A phenylalanine, set among the valines of two β-strands, is the most distinctive residue of this site on a DUF4352 domain-containing protein from Streptomyces.

The target sequence, possibly a single domain of the protein: MSVTVVSAKYVTPAEVGTTNKPQGQYVELTLTMKDTGKSPARVMTYGNLKWEDSSTAAQDVTTLEGVGTGASLDTEYKPGQSVTGKLVLDVARKGGVLSYTYTEDPDAEAVFKVKLPSA

The starting binder, a 126-residue nanobody: DVQLVESGGGLVQAGGSLRLSCAASGFTFSDYTMYWGRQAPGKGREWVSGISGDELIDAYASSVKGRFTISRDNAKNTLYLQMNNLKPEDTALYYCVKGLPGVLIVNPDLDEFEYWGQGTQVTVSS

Modelled complex:
Amino acid sequence: MSVTVVSAKYVTPAEVGTTNKPQGQYVELTLTMKDTGKSPARVMTYGNLKWEDSSTAAQDVTTLEGVGTGASLDTEYKPGQSVTGKLVLDVARKGGVLSYTYTEDPDAEAVFKVKLPSA
Amino acid sequence: DVQLVESGGGLVQAGGSLRLSCAASGFTFSDYTMYWGRQAPGKGREWVSGISGDELIDAYASSVKGRFTISRDNAKNTLYLQMNNLKPEDTALYYCVKGLPGVLIVNPDLDEFEYWGQGTQVTVSS
Repeated sequence: MSVTVVSAKYVTPAEVGTTNKPQGQYVELTLTMKDTGKSPARVMTYGNLKWEDSSTAAQDVTTLEGVGTGASLDTEYKPGQSVTGKLVLDVARKGGVLSYTYTEDPDAEAVFKVKLPSA
Repeated sequence: DVQLVESGGGLVQAGGSLRLSCAASGFTFSDYTMYWGRQAPGKGREWVSGISGDELIDAYASSVKGRFTISRDNAKNTLYLQMNNLKPEDTALYYCVKGLPGVLIVNPDLDEFEYWGQGTQVTVSS
């Protein structure tokens, strides 16, 4: 599985078309994910993301459902298939690191981490 | 010419730490994803970690998760691997690999990449 960070930016509720207020800070993350392996791979970011920084141990991250447009990253990828999709996340503060573990891919035993823009 | 030169290997006791460096030259370092790989005696090559050129994304094999940290200094054209809580099974020749621009492959086949360092030996005693 390959990963490209297309963009990461802090956004307001209005910018992403919601009236919901964040508990911390909304970040919009745009990724391109591709199955570069020989077997199908499943991505499920919903419920499988953690956020941490130097002062806060890794915590589960809330993904905003029904916010934004475009393709969902959360699907099964056949070899060679790719998706570019957006996530809007409620993180405690600007900065820190977002982590994802490939728990649904039988061929991958890895974790990737995304450094979020500093405050 | 592309050159990759590893350093920082050595003999260390189990539970110890080492920091590896890879000095890069001959290309625009900040444009390229970089990887660490390793090869234990009598074993195939194993991917350890990777980091994108812009430093926004890094990834780790499960065998080193939580113990190893990849980093880079694009101003010094240097790749790093901080290795903590070392185990005898981490004993291997460690080498850096020049990846592709703009993309990080998780668990890549490192044999497919053209440019490799000669490696630095890490030996972890029990």

Numbering runs sequentially along each chain and follows no antibody scheme. All structures and effects of substitutions were inferred from computed predictions, and none was measured.

In the starting model, binder residues Leu56, Asp58, Tyr60 and Ser62, from CDR2 and the adjoining framework, paired backbone to backbone with target Lys115, Lys113, Val111 and Glu109. In CDR3, Leu104 and Val106 paired likewise with target Val3 and Met1. Binder Ile57 and Ala59 lay against the target's phenylalanine, Phe112. Each variant was compared with the baseline, meaning the best design up to that point.

## Variant 1: position 55

With Glu55Gly, the binder's engagement with the target was predicted to be greatly impaired. This CDR2 glutamate had only grazed target Lys115, yet the variant could not be placed reliably on the target. So light a contact does not explain the loss, though glycine may have loosened the loop or removed a useful charge attraction. Glu55 stayed.

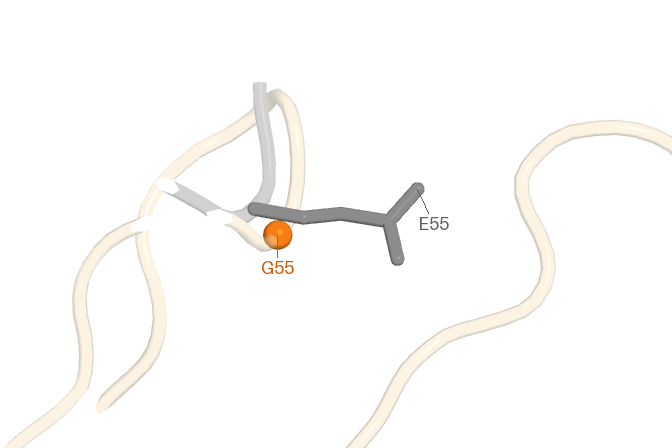
Gly55 (orange) is laid onto the earlier pose with Glu55 (gray); target residues, blue in other close-ups, are too distant to be drawn. Throughout, dashed lines are the polar contacts of just the one model drawn; a bond that most other predictions lack is treated as absent in the text.

## Variant 2: positions 56 and 106

When Leu56Trp + Val106Ala was applied, modelled binding weakened. Binder Leu56 had rested against target Val5, and binder Val106 against target Tyr102, but the variant gave no trustworthy pose. Tryptophan may have been too bulky or alanine too small; the two effects could not be separated, and neither substitution was kept.

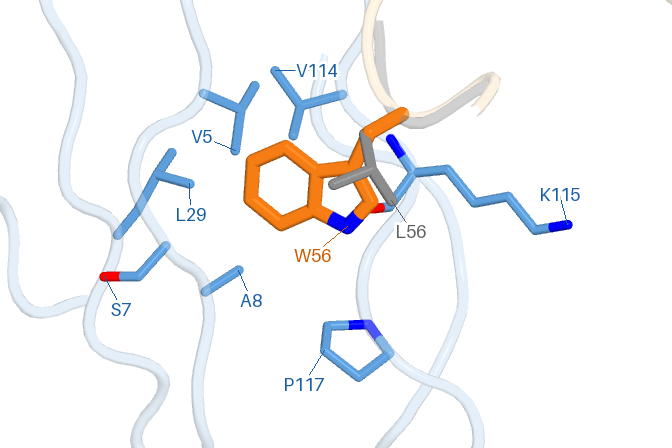
Leu56Trp is laid onto the earlier pose beside target Val5, Ser7, Ala8, Leu29, Val114, Lys115 and Pro117.

## Variant 3: position 107

Asn107His seemed to help predicted binding and entered the baseline. The CDR3 asparagine had merely brushed target Asp107, whereas histidine lay against target Ala108 and hydrogen-bonded to the backbone of Glu109. A ring that offers both a flat face and polar nitrogens plausibly suited this spot.

Nearby, binder Val103 gained contact with target Ser2, and binder Val106 moved from target Tyr102 to Phe112, which binder Ile57 no longer touched.

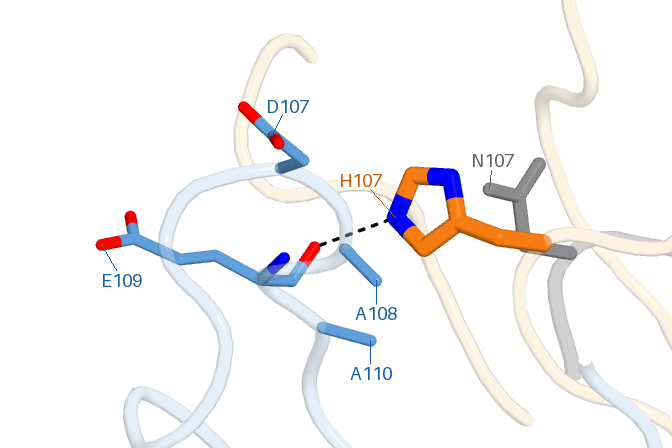
Asn107His is shown with target Asp107, Ala108, Glu109 and Ala110.

## Variant 4: position 56

Once Leu56Phe was made, the nanobody was expected to bind far worse. Leucine had shared a backbone hydrogen bond with target Lys115; phenylalanine instead leaned against that lysine, with the binder in a different pose. The ring probably could not be accommodated in the original strand pairing, and the baseline kept leucine.

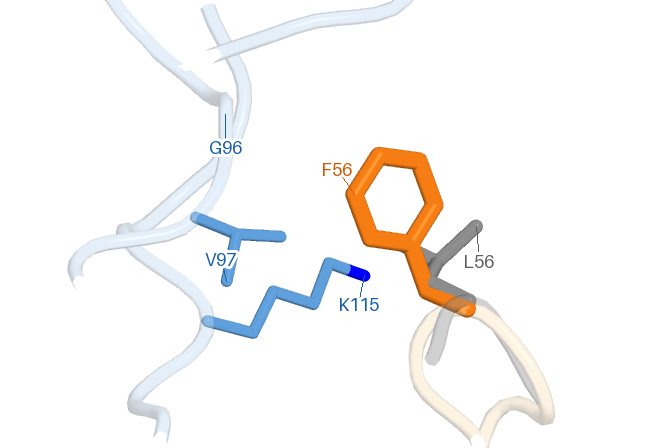
Leu56Phe is shown with the old binder laid onto the new pose, near target Gly96, Val97 and Lys115.

## Variant 5: positions 57 and 106

As for Ile57Leu + Val106Ile, computed binding improved, and both were carried forward. Binder Leu57 still covered target Val3 and Val5 but traded Val114 for Phe112. Binder Ile106 kept the backbone bond to target Met1 and the contact with Phe112, and also reached Val3. Both loops now converged on the same hydrophobic patch, which may explain the gain, though neither substitution can be credited alone.

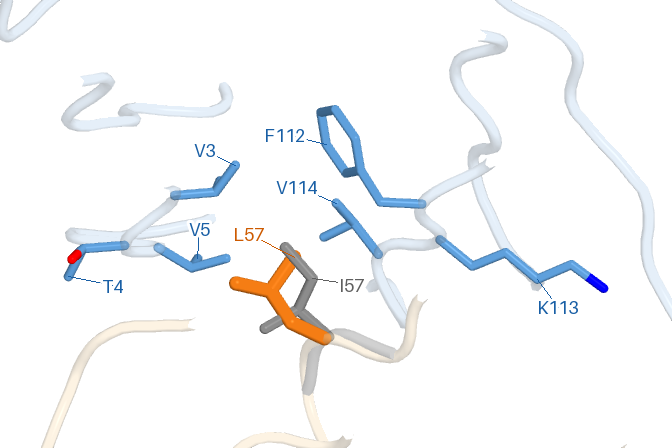
Ile57Leu is shown among target Val3, Thr4, Val5, Phe112, Lys113 and Val114.

## Variant 6: position 58

The Asp58Glu variant was predicted to bind about as strongly as the baseline, which stayed in place. Either acid paired with target Lys113 through the backbone, an interaction that need not depend on side-chain length. Binder Leu57 lost contact with target Phe112 at no evident cost.

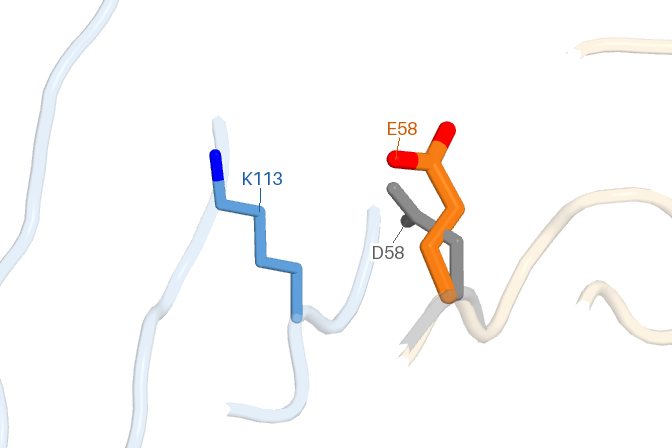
Asp58Glu is shown beside target Lys113.

## Variant 7: position 58

When the binder took on Asp58Tyr, its modelled engagement was roughly preserved. Tyrosine retained the backbone bond to target Lys113 and also settled against that residue. The added packing may have offset the lost charge, or the side chain may matter little here. Asp58 remained.

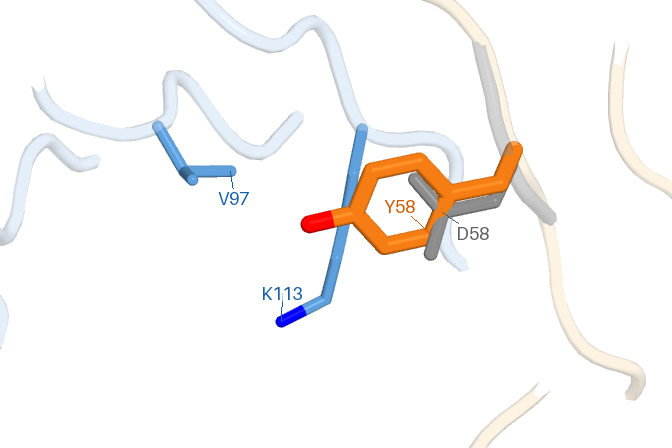
Asp58Tyr is shown with target Val97 and Lys113.

## Variant 8: positions 56 and 103

Applying Leu56Glu + Val103Ser weakened predicted binding sharply, and the pair was dropped. Binder Leu56 had been both bonded to and nestled against target Lys115, while binder Val103 touched target Ser2. No dependable pose emerged afterward. Both substitutions made a hydrophobic side chain polar, and either could have been responsible; any attraction between the glutamate and the lysine was apparently insufficient.

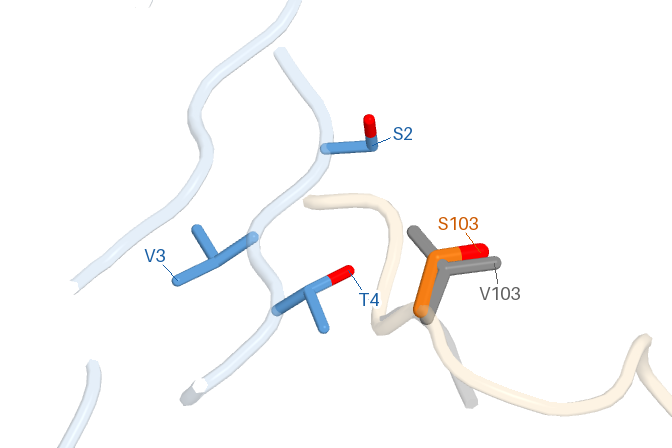
Val103Ser is laid onto the earlier pose beside target Ser2, Val3 and Thr4.

## Variant 9: position 56

Leu56Ile appeared to help binding in the model and was adopted. Isoleucine preserved the backbone bond to target Lys115, while its side chain lay on target Val5 instead of the lysine. Residues branched at the β-carbon favor extended backbones, so it may have supported the pairing while reaching a more hydrophobic partner.

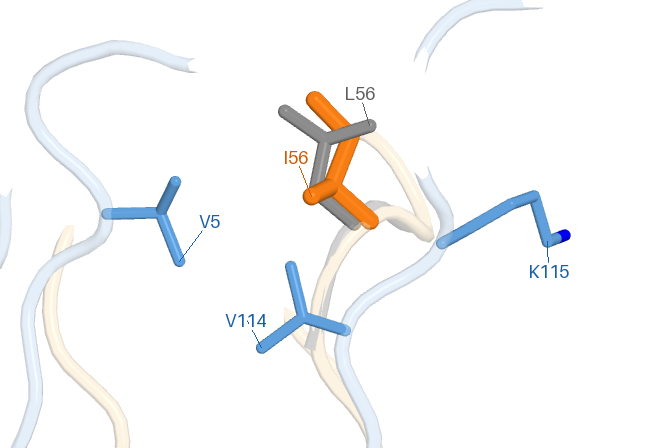
Leu56Ile is shown with target Val5, Val114 and Lys115.

## Variant 10: position 104

With Leu104Thr made, the nanobody was expected to bind much worse, so leucine stayed. Leu104 had held target Val3 through a backbone hydrogen bond, and the variant had no reliable placement. Threonine could in principle make the same bond, so the contacts leave this loss unexplained.

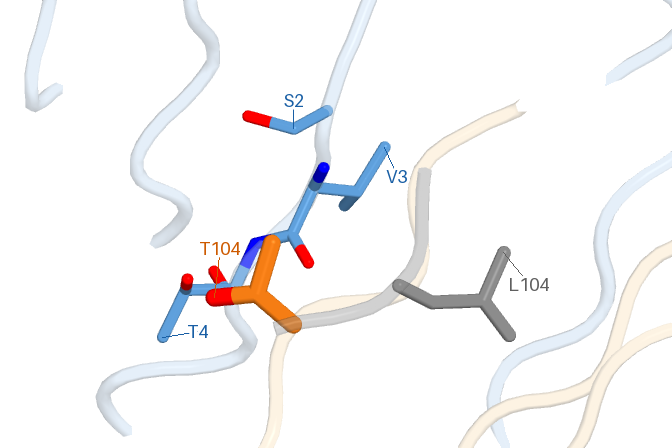
Leu104Thr is laid onto the earlier pose beside target Ser2, Val3 and Thr4.

## Variant 11: positions 58 and 104

In the case of Asp58Glu + Leu104Thr, computed binding suffered heavily, and neither was kept. Their backbone bonds to target Lys113 and Val3 survived, and binder His107 gained contact with target Ala110. However, binder Gly102 lost its hydrogen bond to target Thr4, and binder Ile105 came away from target Ser2. Given the earlier single substitutions, threonine disturbing CDR3 was the likelier cause.

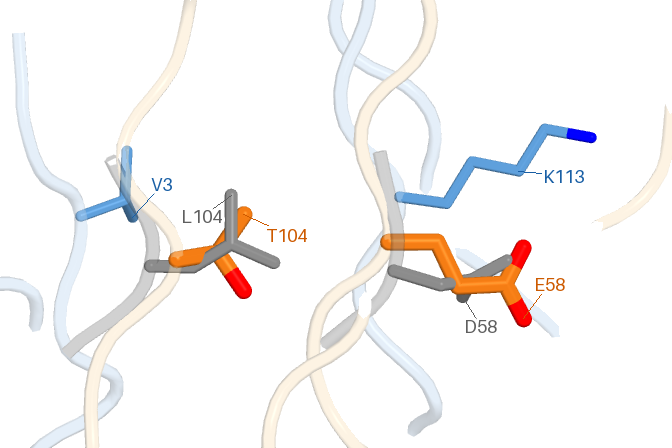
Asp58Glu + Leu104Thr is shown with target Val3 and Lys113.

## Variant 12: position 104

The Leu104Val variant was modelled as binding about as strongly as the baseline and was not adopted. The backbone bond to target Val3 persisted, and binder Ile106 picked up target Ala110. Valine has nearly the shape of threonine, suggesting that threonine's trouble in this arrangement of the loop came from its hydroxyl.

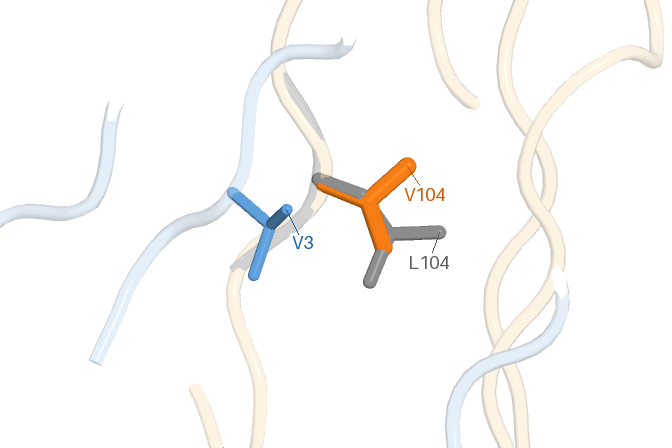
Leu104Val is shown beside target Val3.

## Variant 13: positions 103 and 104

When the binder took on Val103Lys + Leu104Thr, its predicted engagement was enhanced, and the pair joined the baseline. CDR3 now paired differently: Thr104 hydrogen-bonded to target Thr4, while binder Ile105 took over the backbone bond to target Val3. Binder His107 gained a backbone bond to target Met1 and contact with Ala110. In exchange, binder Trp47, Leu57 and Gly102 lost their respective contacts with target Ala110, Phe112 and Thr4.

Lys103, like the valine before it, only skimmed the target strand. Yet Leu104Thr alone had fared badly on this same baseline, so lysine made the difference in that setting, perhaps by favoring a register in which threonine had a polar partner. Val103Lys was never tried alone.

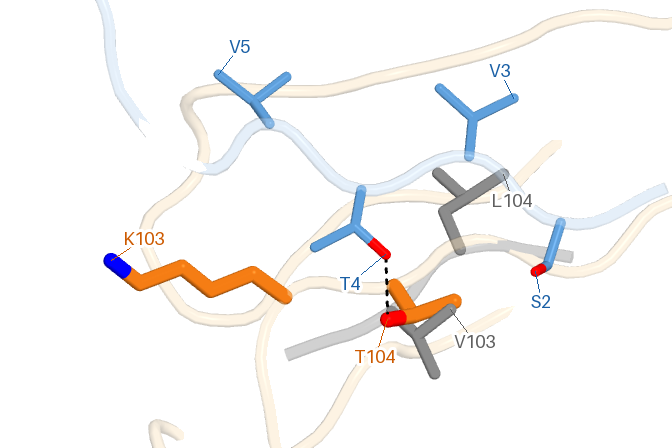
Val103Lys + Leu104Thr is shown along target Ser2, Val3, Thr4 and Val5.

## Variant 14: position 55

When Glu55Arg was applied, modelled binding weakened drastically, and glutamate was retained. Its backbone had been hydrogen-bonded to target Lys115, and the arginine variant found no convincing pose. Repulsion from the lysine is plausible, but since glycine also fared badly, loss of the acid is the simpler shared explanation.

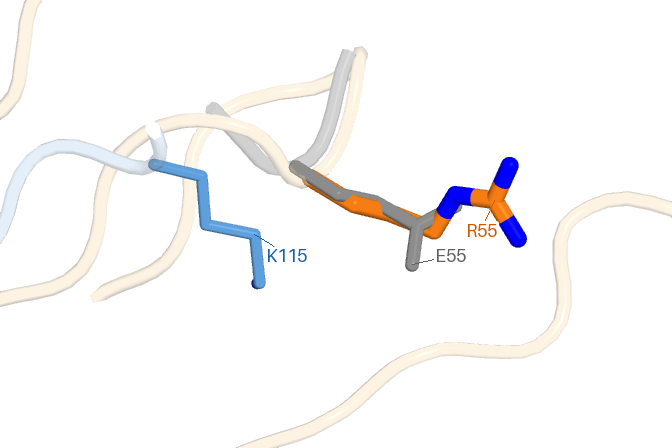
Glu55Arg is laid onto the earlier pose beside target Lys115.

## Variant 15: positions 56 and 103

Ile56Arg + Lys103His seemed to hurt predicted binding severely, leaving the baseline unchanged. Binder Ile56 had rested on target Val5 and paired with Lys115, while binder Lys103 made only glancing contact. The variant could not be positioned with confidence. Arginine may have been a poor match for a valine and a lysine, or histidine may have undone the CDR3 arrangement.

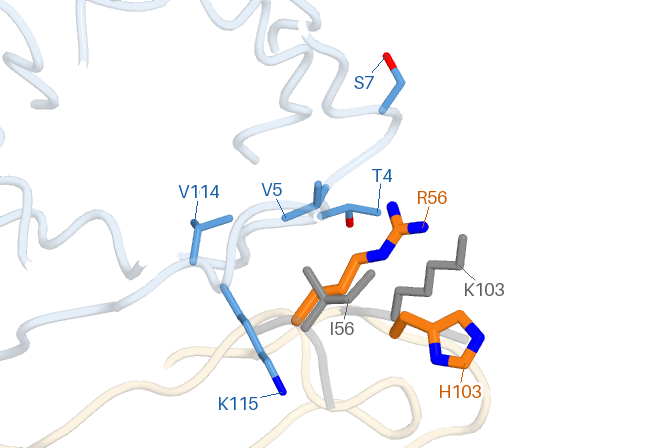
Ile56Arg + Lys103His is laid onto the earlier pose near target Thr4, Val5, Ser7, Val114 and Lys115.

## What the predictions favor

The best design was variant 13, predicted to bind far better than the start, with a confidently modelled interface. It carried Leu56Ile + Ile57Leu + Val103Lys + Leu104Thr + Val106Ile + Asn107His.

Its sequence: DVQLVESGGGLVQAGGSLRLSCAASGFTFSDYTMYWGRQAPGKGREWVSGISGDEILDAYASSVKGRFTISRDNAKNTLYLQMNNLKPEDTALYYCVKGLPGKTIIHPDLDEFEYWGQGTQVTVSS

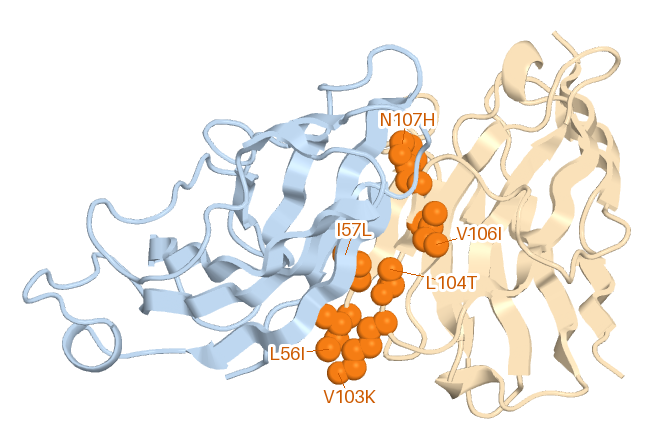
The final complex is shown with the target pale blue, the binder pale orange and the side chains that differ from the start as orange spheres.

The predictions favor a binder that pairs its backbone with both target strands: positions 56, 58, 60 and 62 along target Lys115 to Glu109, and positions 105 and 107 with target Val3 and Met1. They favor aliphatic side chains over target Val3, Val5 and Phe112, best supplied here by binder Ile56, Leu57 and Ile106. Histidine suits binder position 107, where it ended up against target Ala108, Ala110 and Phe112. Glutamate is preferred at binder position 55, whereas 58 accepts aspartate, glutamate or tyrosine.

They argue against glycine or arginine at binder position 55 and phenylalanine at 56. Tryptophan and charged residues at 56 are also suspect, though tested only in pairs. Binder positions 103 and 104 are best chosen together: leucine or valine served at 104 beside Val103, while threonine was favored only beside Lys103.